# A nanobody against Methylobacterium TonB

The starting design is a 114-residue nanobody that sits against its target, Methylobacterium protein TonB, mainly through CDR2. Every structure and binding outcome here comes from computation, with nothing measured.

Target sequence (possibly a single domain): MSSRLLTHGTVLLGLLLVPWPAQARTGVTPAVRNWLSALVTRIDAVDRTDRRGETRGAAGTVVVRVAIAPDGSVRQAEIESSSGSPGLDRRALRAVRGASPFKPPPAELLAETGVADLSVPVQFGP

Starting nanobody: QVQLVESGGGLVQVGGSLRLSCVVSGSDFKNSVVGWYRQAPGKRREMVADIYSLNIAVYAGSVKGRFTISRDNAKKTSYLQMNNVKPEDTGVYYCRLDSNEDYWGQGTQVTVSS

The two are predicted to dock like this:
């Protein structure tokens, strides 16, 4: 998909042949999908080994904003959207931070910034 | 048959906020990747944010910490919350649906004024 910059099309004939922005990579590549799946699996595994039990049986979703460096280390993690439960919020942050380091992010997520900037929903309960 | 309709664009002052919506019909929305892209005058269209079927979002560096993409699968709608907008955020914002095929909306204009 990299250079399917779509030909040097012109917009003026029939179906609009305007070149699509080849410079704008979609995040749909198998590498990104696989990496995101591994990220979720890692966070879940870390949470399941957390024996604090302070939020057992509680339900909710915490959205964590996380920046991941090229080596997979977590540079920054903070609550983007609270579950409304401080206990679940703390548990989500522990799981995300404790999962560091992740596998190195695919190059397309690191582009010009050098970090992968993600919003990760961490769901608890039924 | 698939249609994407963006809305919510308009004039917003520097430092302000704006929320864009993209309503999708005729697709398997929940299993698709939804993206927001933008194009400023004289520039190429660029990715702003993608949200995956697991609701994990990925952002362009230029909007880091300022924009939030979300999706509501029941309403087949994606939202782009734009906070602390800057003049360089001016452009036409397009919704993208990546499913079995690639679908795009017609765009909504965002103009950031001082």
């Amino acid at each position: 998909m990299s250079s399917r910059l779509l030909t040097h099309g012109t917009v003026l004939l029939g179906l609009l042949l305007v070149p699509w922005p080849a410079q704008a990579r979609t995040g749909v590549t198998p590498a990104v999908r696989n990496w995101l799946s591994a990220l979720v699996t890692r966070i879940d595994a870390v949470d399941r080994t957390d024996r604090r039990g302070e939020t057992r049986g509680a339900a909710g979703t915490v959205v964590v904003r996380v920046a991941i460096a090229p080596d997979g280390s977590v540079r920054q993690a903070e609550i983007e959207s609270s579950s409304g439960s401080p206990g679940l919020d703390r548990r989500a942050l522990r799981a995300v931070r404790g999962a560091s380091p992740f596998k190195p992010p695919p190059a397309e997520l690191l582009a010009e910034t050098g970090v992968a900037d993600l919003s990760v929903p961490v769901q608890f309960g039924p | 048959q698939v249609q994407l309709v963006e809305s919510g664009g308009g004039l917003v002052q520097v430092g302000g906020s704006l929320r864009l919506s993209c309503v999708v019909s005729g697709s398997d929305f929940k299993n698709s990747v939804v993206g927001w892209y933008r194009q400023a005058p004289g520039k190429r269209r660029e990715m702003v944010a993608d949200i995956y079927s697991l609701n994990i979002a990925v952002y362009a560096g230029s909007v880091k910490g300022r924009f939030t993409i979300s999706r509501d699968n029941a309403k087949k709608t994606s939202y782009l919350q734009m906070n602390n907008v800057k003049p360089e955020d001016t452009g036409v914002y397009y919704c993208r649906l990546d499913s079995n095929e690639d679908y795009w909306g017609q765009g909504t204009q965002v103009t950031v004024s001082s």

Numbering is sequential along each chain, not an antibody scheme. The nanobody's A57 and Y59 form backbone hydrogen bonds with target strand residues S119 and D117, respectively, and Y59 also lies against target R65 and D117. Nearby, Y52 packs against target V28, V32 and L36, I56 against target L36 and V40, and V58 against target L109 and L118. Outside CDR2, V33 meets target V28, R44 meets target Q23, and T68 hydrogen-bonds to target E80.

Each candidate carries substitutions in the nanobody and is compared with the working design, the best so far.

## CDR2 against the helix and strand

What do N55R and V58Y do to the starting design?

Prediction: They greatly destabilize the modelled complex, leaving no reliable pose. N55 only grazes target S119 and P121, whereas V58 nestles against target L109 and L118. Tyrosine may be too large there, though arginine could also be responsible.

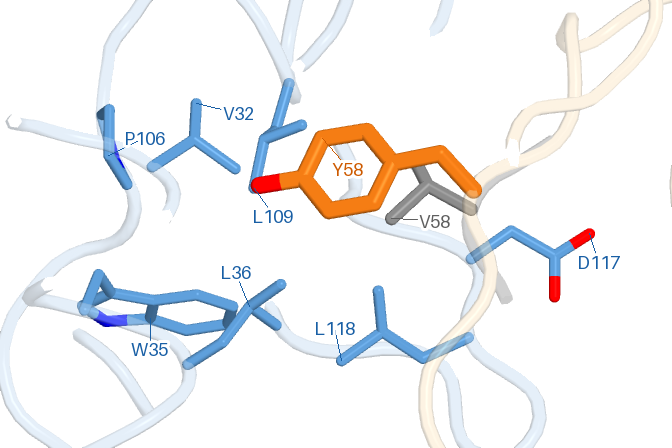
V58Y, overlaid on the earlier pose near target L36, L109 and L118, with the old side chain gray, the new one orange and target residues blue. Here and below, any dashes link polar atoms that lie close in one sampled model; some don't hold up in repeat predictions, and the text doesn't count them.

How does the pair Y52L and I56V fare?

Prediction: The modelled interface improves greatly, and this becomes the working design. L52 keeps target V28 and L36 while exchanging V32 for R33. V56 keeps target L36 but gives up V40, and the nanobody's K64 gains packing against target T113 and V115. Smaller hydrophobic side chains may let the loop settle better, although neither substitution is tested alone.

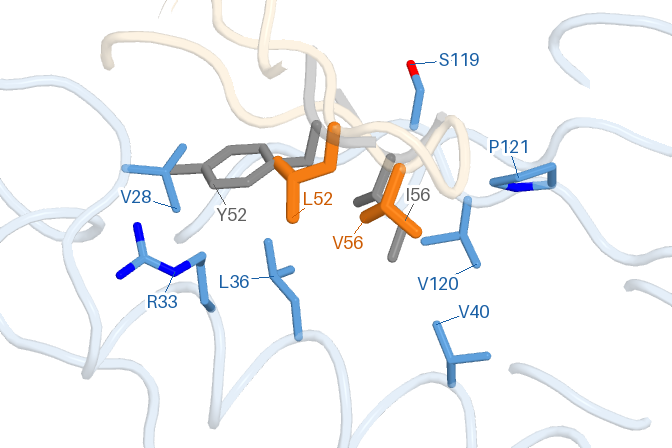
Y52L and I56V beside target V28, R33, L36 and V40.

What follows from V33F with V56E?

Prediction: The pair is predicted to impair binding severely, and no dependable pose emerges. V33 only brushes target V28, and phenylalanine adds considerable bulk. Glutamate replaces valine's contact with target L36 with a charged group, probably a poor match for leucine.

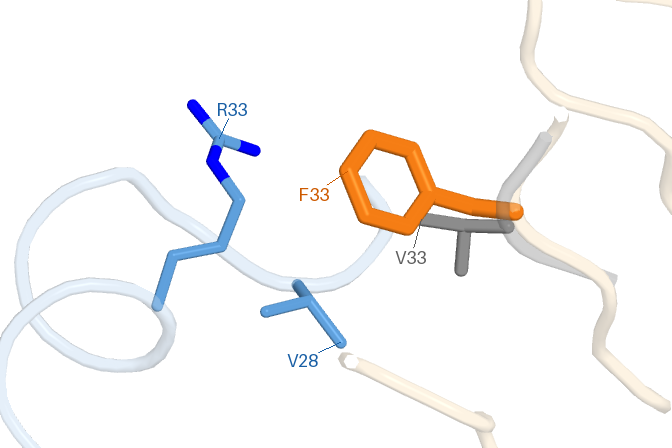
V33F, overlaid on the earlier pose near target V28 and R33.

What happens with L52Y and N55V?

Prediction: The modelled interface deteriorates sharply, and the nanobody's placement becomes uncertain. Tyrosine returns where leucine packs against target V28, R33 and L36. Valine, near target S119 and P121, tolerates tight backbone turns less well than asparagine, so either change could contribute.

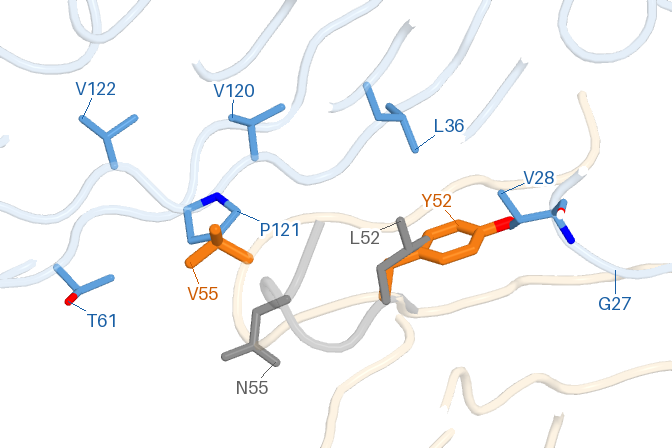
L52Y and N55V, overlaid on the earlier pose near target V28, L36 and P121.

How does the complex respond to V56W, A57S and Y59R?

Prediction: They are predicted to destabilize it greatly, with no trustworthy pose. Tryptophan brings a large ring to the contact with target L36, and serine alters a residue paired with target S119. Arginine removes a tyrosine that packs against target R65, D117 and L118 and hydrogen-bonds to S119, and its charge might repel R65.

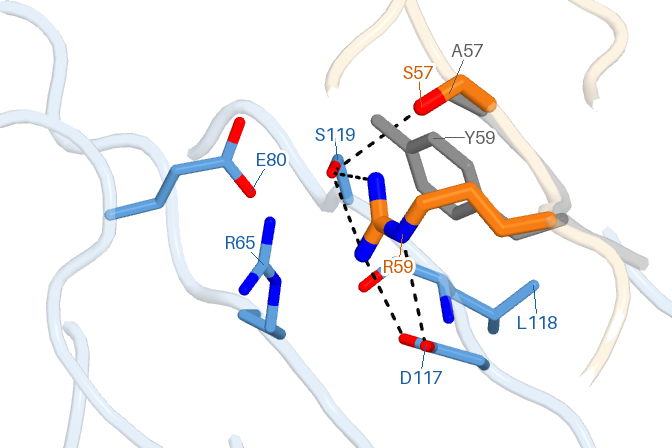
Y59R and A57S near target R65, D117 and S119.

And V58Y together with Y59I?

Prediction: Modelled binding diminishes drastically, and the pose is unresolved. Position 58 grows where valine fits among target L36, L109 and L118, while position 59 loses the ring and hydroxyl it presents to the target's strands. Both candidates containing V58Y fare badly, but each has another substitution.

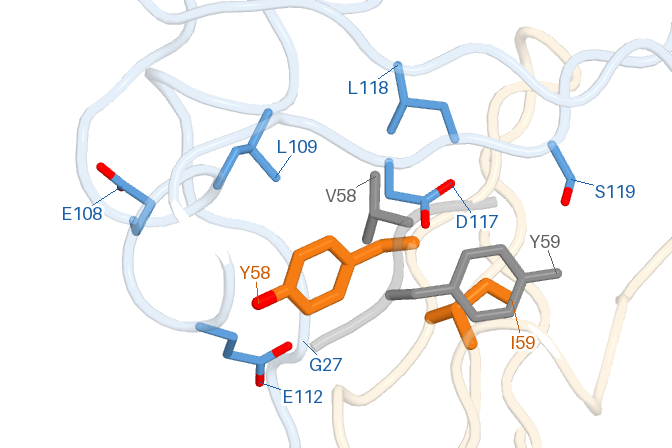
V58Y and Y59I near target L109, D117, L118 and S119.

## The CDR2 turn and its neighbours

What is the effect of N55G and V56L?

Prediction: They are predicted to boost binding, and both enter the working design. Like asparagine, G55 only skims target S119 and P121. L56 reaches beyond valine's contact with target L36 to V120 and P121. Leucine plausibly bridges helix and strand, while glycine may ease the turn.

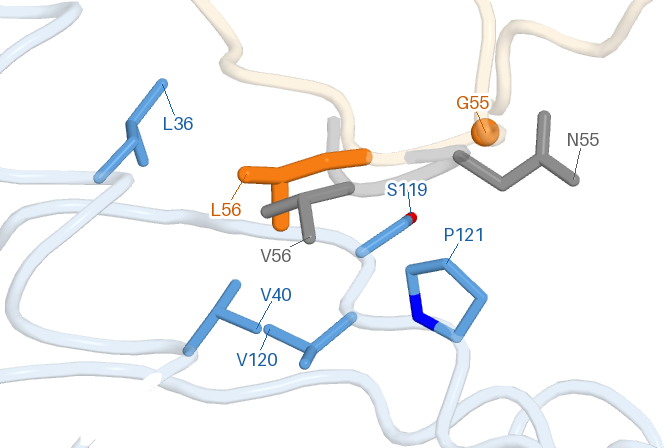
V56L and N55G beside target L36, S119, V120 and P121.

Where do S32N, L52F and L54G lead?

Prediction: The modelled complex is strongly destabilized, without a credible pose. S32 has no lasting target contact, and L54 only grazes target P121. That makes the ring replacing L52 against target V28 and L36 the likeliest cause, though this is an inference.

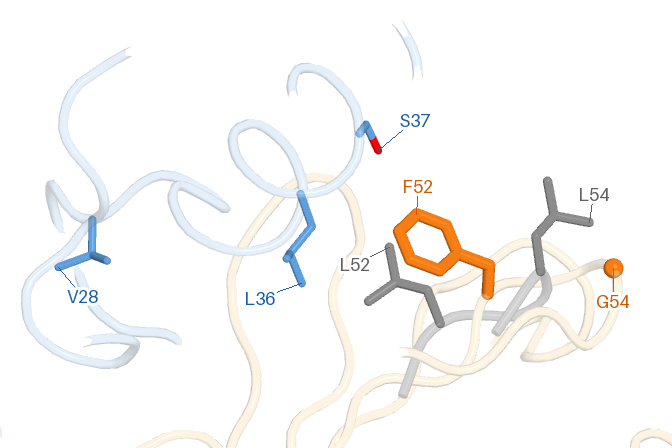
L52F and L54G near target V28, L36 and S37.

What do D50H and Y59F change?

Prediction: They are predicted to diminish binding, so the working design stands. H50 keeps aspartate's contact with target V28 and adds G27. F59 retains packing against target R65 and D117 and the backbone bond to D117, but loses L118 and S119, including the hydrogen bond to the latter. This suggests that tyrosine's hydroxyl matters, although D50H may share the cost.

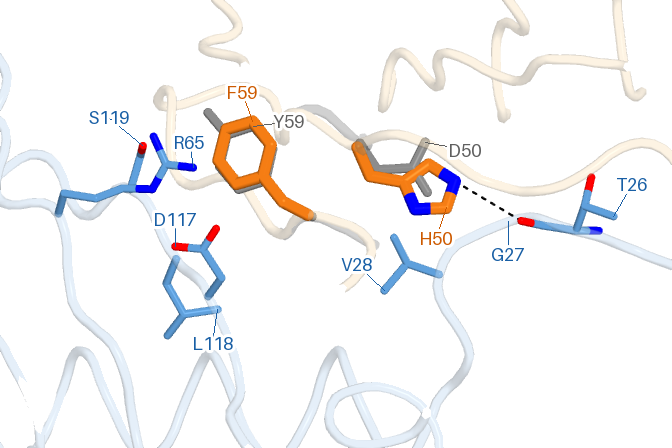
Y59F and D50H beside target G27, V28, R65, D117 and S119.

## Around the strand pairing

How do L56K, Y59I and D98T perform together?

Prediction: Modelled binding is badly impaired, and no pose can be trusted. Lysine brings charge where leucine covers target L36, V120 and P121. Isoleucine again removes the tyrosine lying along target D117 to S119. D98, in CDR3, has no steady contact to lose.

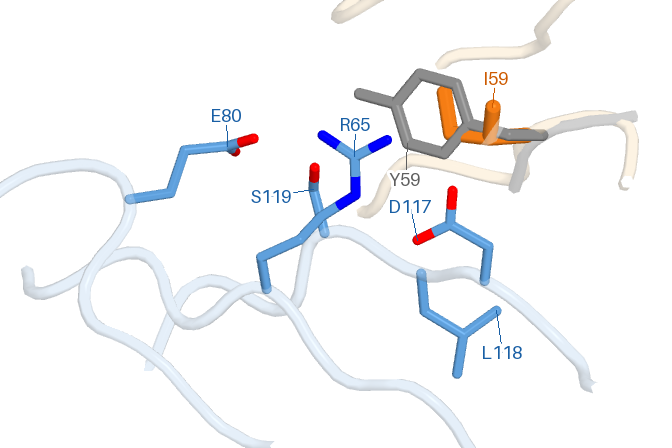
Y59I, overlaid on the earlier pose near target R65, D117 and S119.

What comes of L54S, G55A and Y59D?

Prediction: The modelled interface deteriorates greatly. Positions 54 and 55 keep their faint contacts. D59 forms a salt bridge with target R65 but loses tyrosine's packing and hydrogen bonds. The nanobody's K64 also leaves target T113 and V115, and its G65 loses a backbone bond to target D117. Elsewhere, D98 gains a salt bridge with target R33 and R44 meets target P21, but these gains apparently cannot replace the strand contacts.

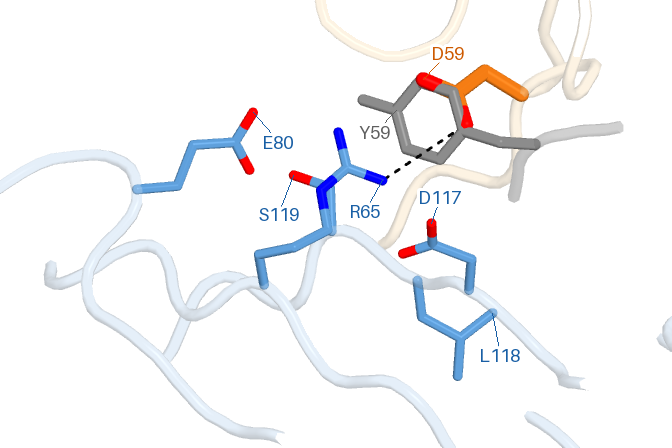
Y59D beside target R65, D117 and S119.

What about D50S, L52W and A57T?

Prediction: They are predicted to destabilize the complex severely, leaving its arrangement undefined. Serine shortens a side chain resting on target V28, tryptophan may crowd target V28 and L36, and threonine adds a branch at the backbone pairing with target S119. Their effects cannot be separated.

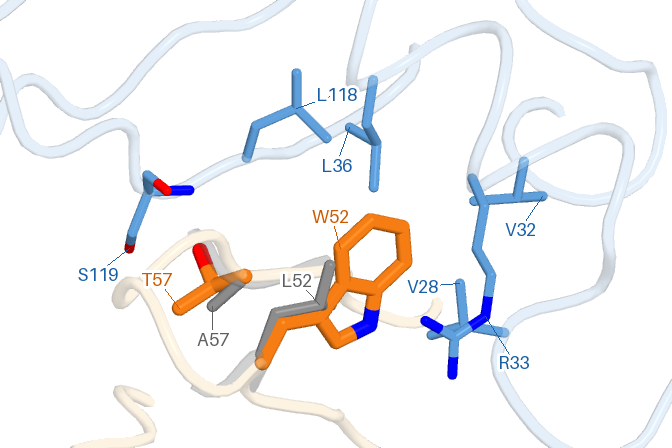
L52W and A57T, overlaid on the earlier pose near target V28, L36 and S119.

How does the combination of L52F, A57S and Y59D turn out?

Prediction: Modelled binding diminishes sharply, with no convincing pose. Each substitution has already appeared in an unfavorable candidate. Together they alter the packing against target V28 and L36 and both residues paired with target D117 and S119.

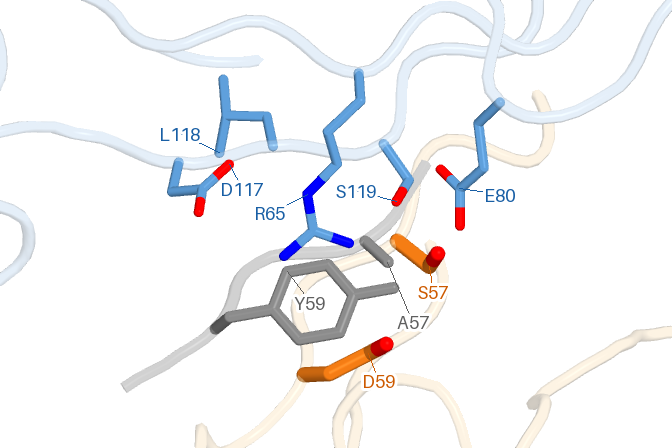
Y59D and A57S near target R65, D117 and S119.

## The flanking loops and the helix face

What results from K30S, L54G and N100D?

Prediction: The modelled interface improves, and all three join the working design. Positions 30 and 100 have no steady target contact before or after. G54 grazes target Q123 as well as P121, while L56 loses target V120. These contacts do not explain the gain. The result does suggest that L54G alone did not cause the earlier setback.

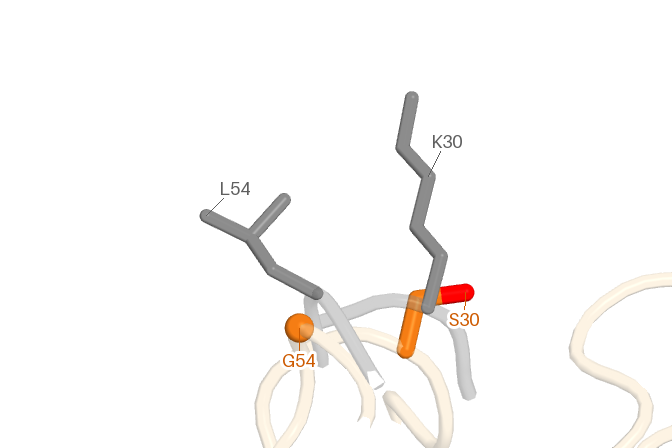
L54G and K30S, with no target residue close enough to be drawn.

What do V33A, G54D and D102W bring?

Prediction: They are predicted to impair binding greatly, and the pose becomes unreliable. All three positions make only light contact: V33 with target V28 and R33, G54 with target P121 and Q123, and D102 with target R25. A stiffer turn or the loss of negative charge near R25 might matter, but the contacts identify no cause.

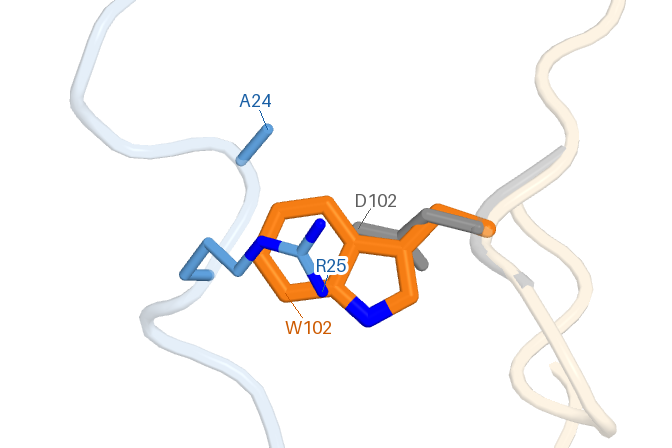
D102W, overlaid on the earlier pose near target A24 and R25.

How do S30K, L52Y and L56I compare with the working design?

Prediction: The modelled complex is much less stable. Position 30 remains clear of the target. Y52 hydrogen-bonds to the backbone of target G27 and packs against R33 and L36, but loses V28. I56 keeps target L36 and trades P121 for V40. The nanobody's D50 also loses target V28, and T68 loses its hydrogen bond to target R65, suggesting a less favorable seating.

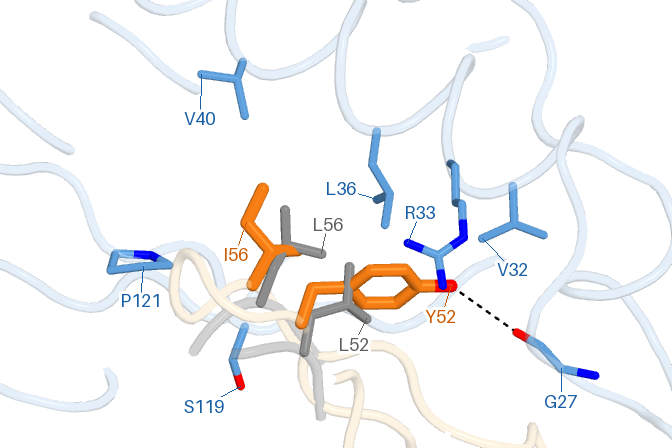
L56I and L52Y beside target G27, R33, L36, V40 and P121.

What happens when L56I accompanies Y59K?

Prediction: The modelled interface deteriorates steeply. I56 keeps target L36 and P121 and adds V40. K59 forms a salt bridge with target E80 and still hydrogen-bonds to S119, but loses tyrosine's packing and the backbone bond to D117. Although R96 gains target T26, V58 leaves target L36 and L118, and K64 leaves target V115. Again, a salt bridge seems a poor exchange for the ring.

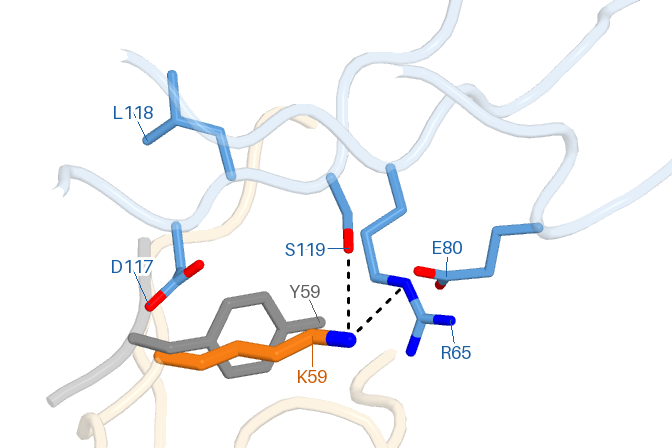
Y59K beside target R65, E80, D117 and S119.

What is the outcome of L52F with R96E?

Prediction: The pair is predicted to diminish binding greatly. F52 keeps target L36 but shifts from V28 to R33. E96 loses arginine's light contact with target R25 and T26, while D98 gains a salt bridge with target R33. The ring may fit less well than leucine, though the charge reversal could contribute.

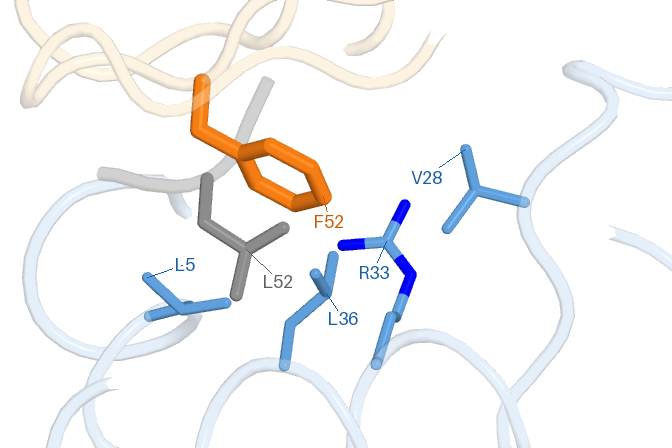
L52F beside target V28, R33 and L36.

## What the target wants from a binder

The best design carries K30S, Y52L, L54G, N55G, I56L and N100D. Its interface is confidently modelled, and it is predicted to bind far better than the start.

Best design: QVQLVESGGGLVQVGGSLRLSCVVSGSDFSNSVVGWYRQAPGKRREMVADILSGGLAVYAGSVKGRFTISRDNAKKTSYLQMNNVKPEDTGVYYCRLDSDEDYWGQGTQVTVSS

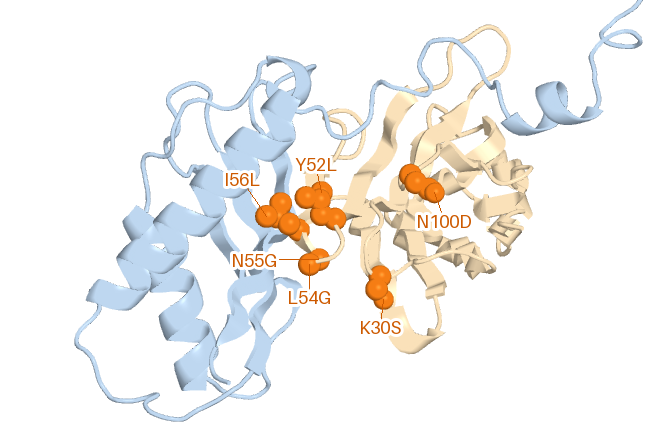
The whole final complex, with the target pale blue, the binder pale orange and side chains that differ from the start as orange spheres.

The predictions favor a CDR2 that pairs with the target's strand, through backbone bonds from A57 to target S119 and from Y59 to target D117. Tyrosine suits position 59, offering a ring against target R65, D117 and L118 and a hydrogen bond to S119. Every candidate replacing it fares worse.

They also favor medium-sized aliphatic side chains on the hydrophobic patch: L52 against target V28 and L36, L56 against target L36 and P121, and V58 against target L36, L109 and L118. Glycines at 54 and 55 appear to suit the turn. The framework extends the interface, with K64 against target T113, V115 and D117, and hydrogen bonds from S62 to target E112, G65 to target D117, and F67 and T68 to target R65.

The predictions argue against aromatic rings at 52 and 58, charge or great bulk at 56, and trading strand contacts for salt bridges. Because every candidate combines substitutions, these preferences are inferred from recurring patterns rather than isolated effects.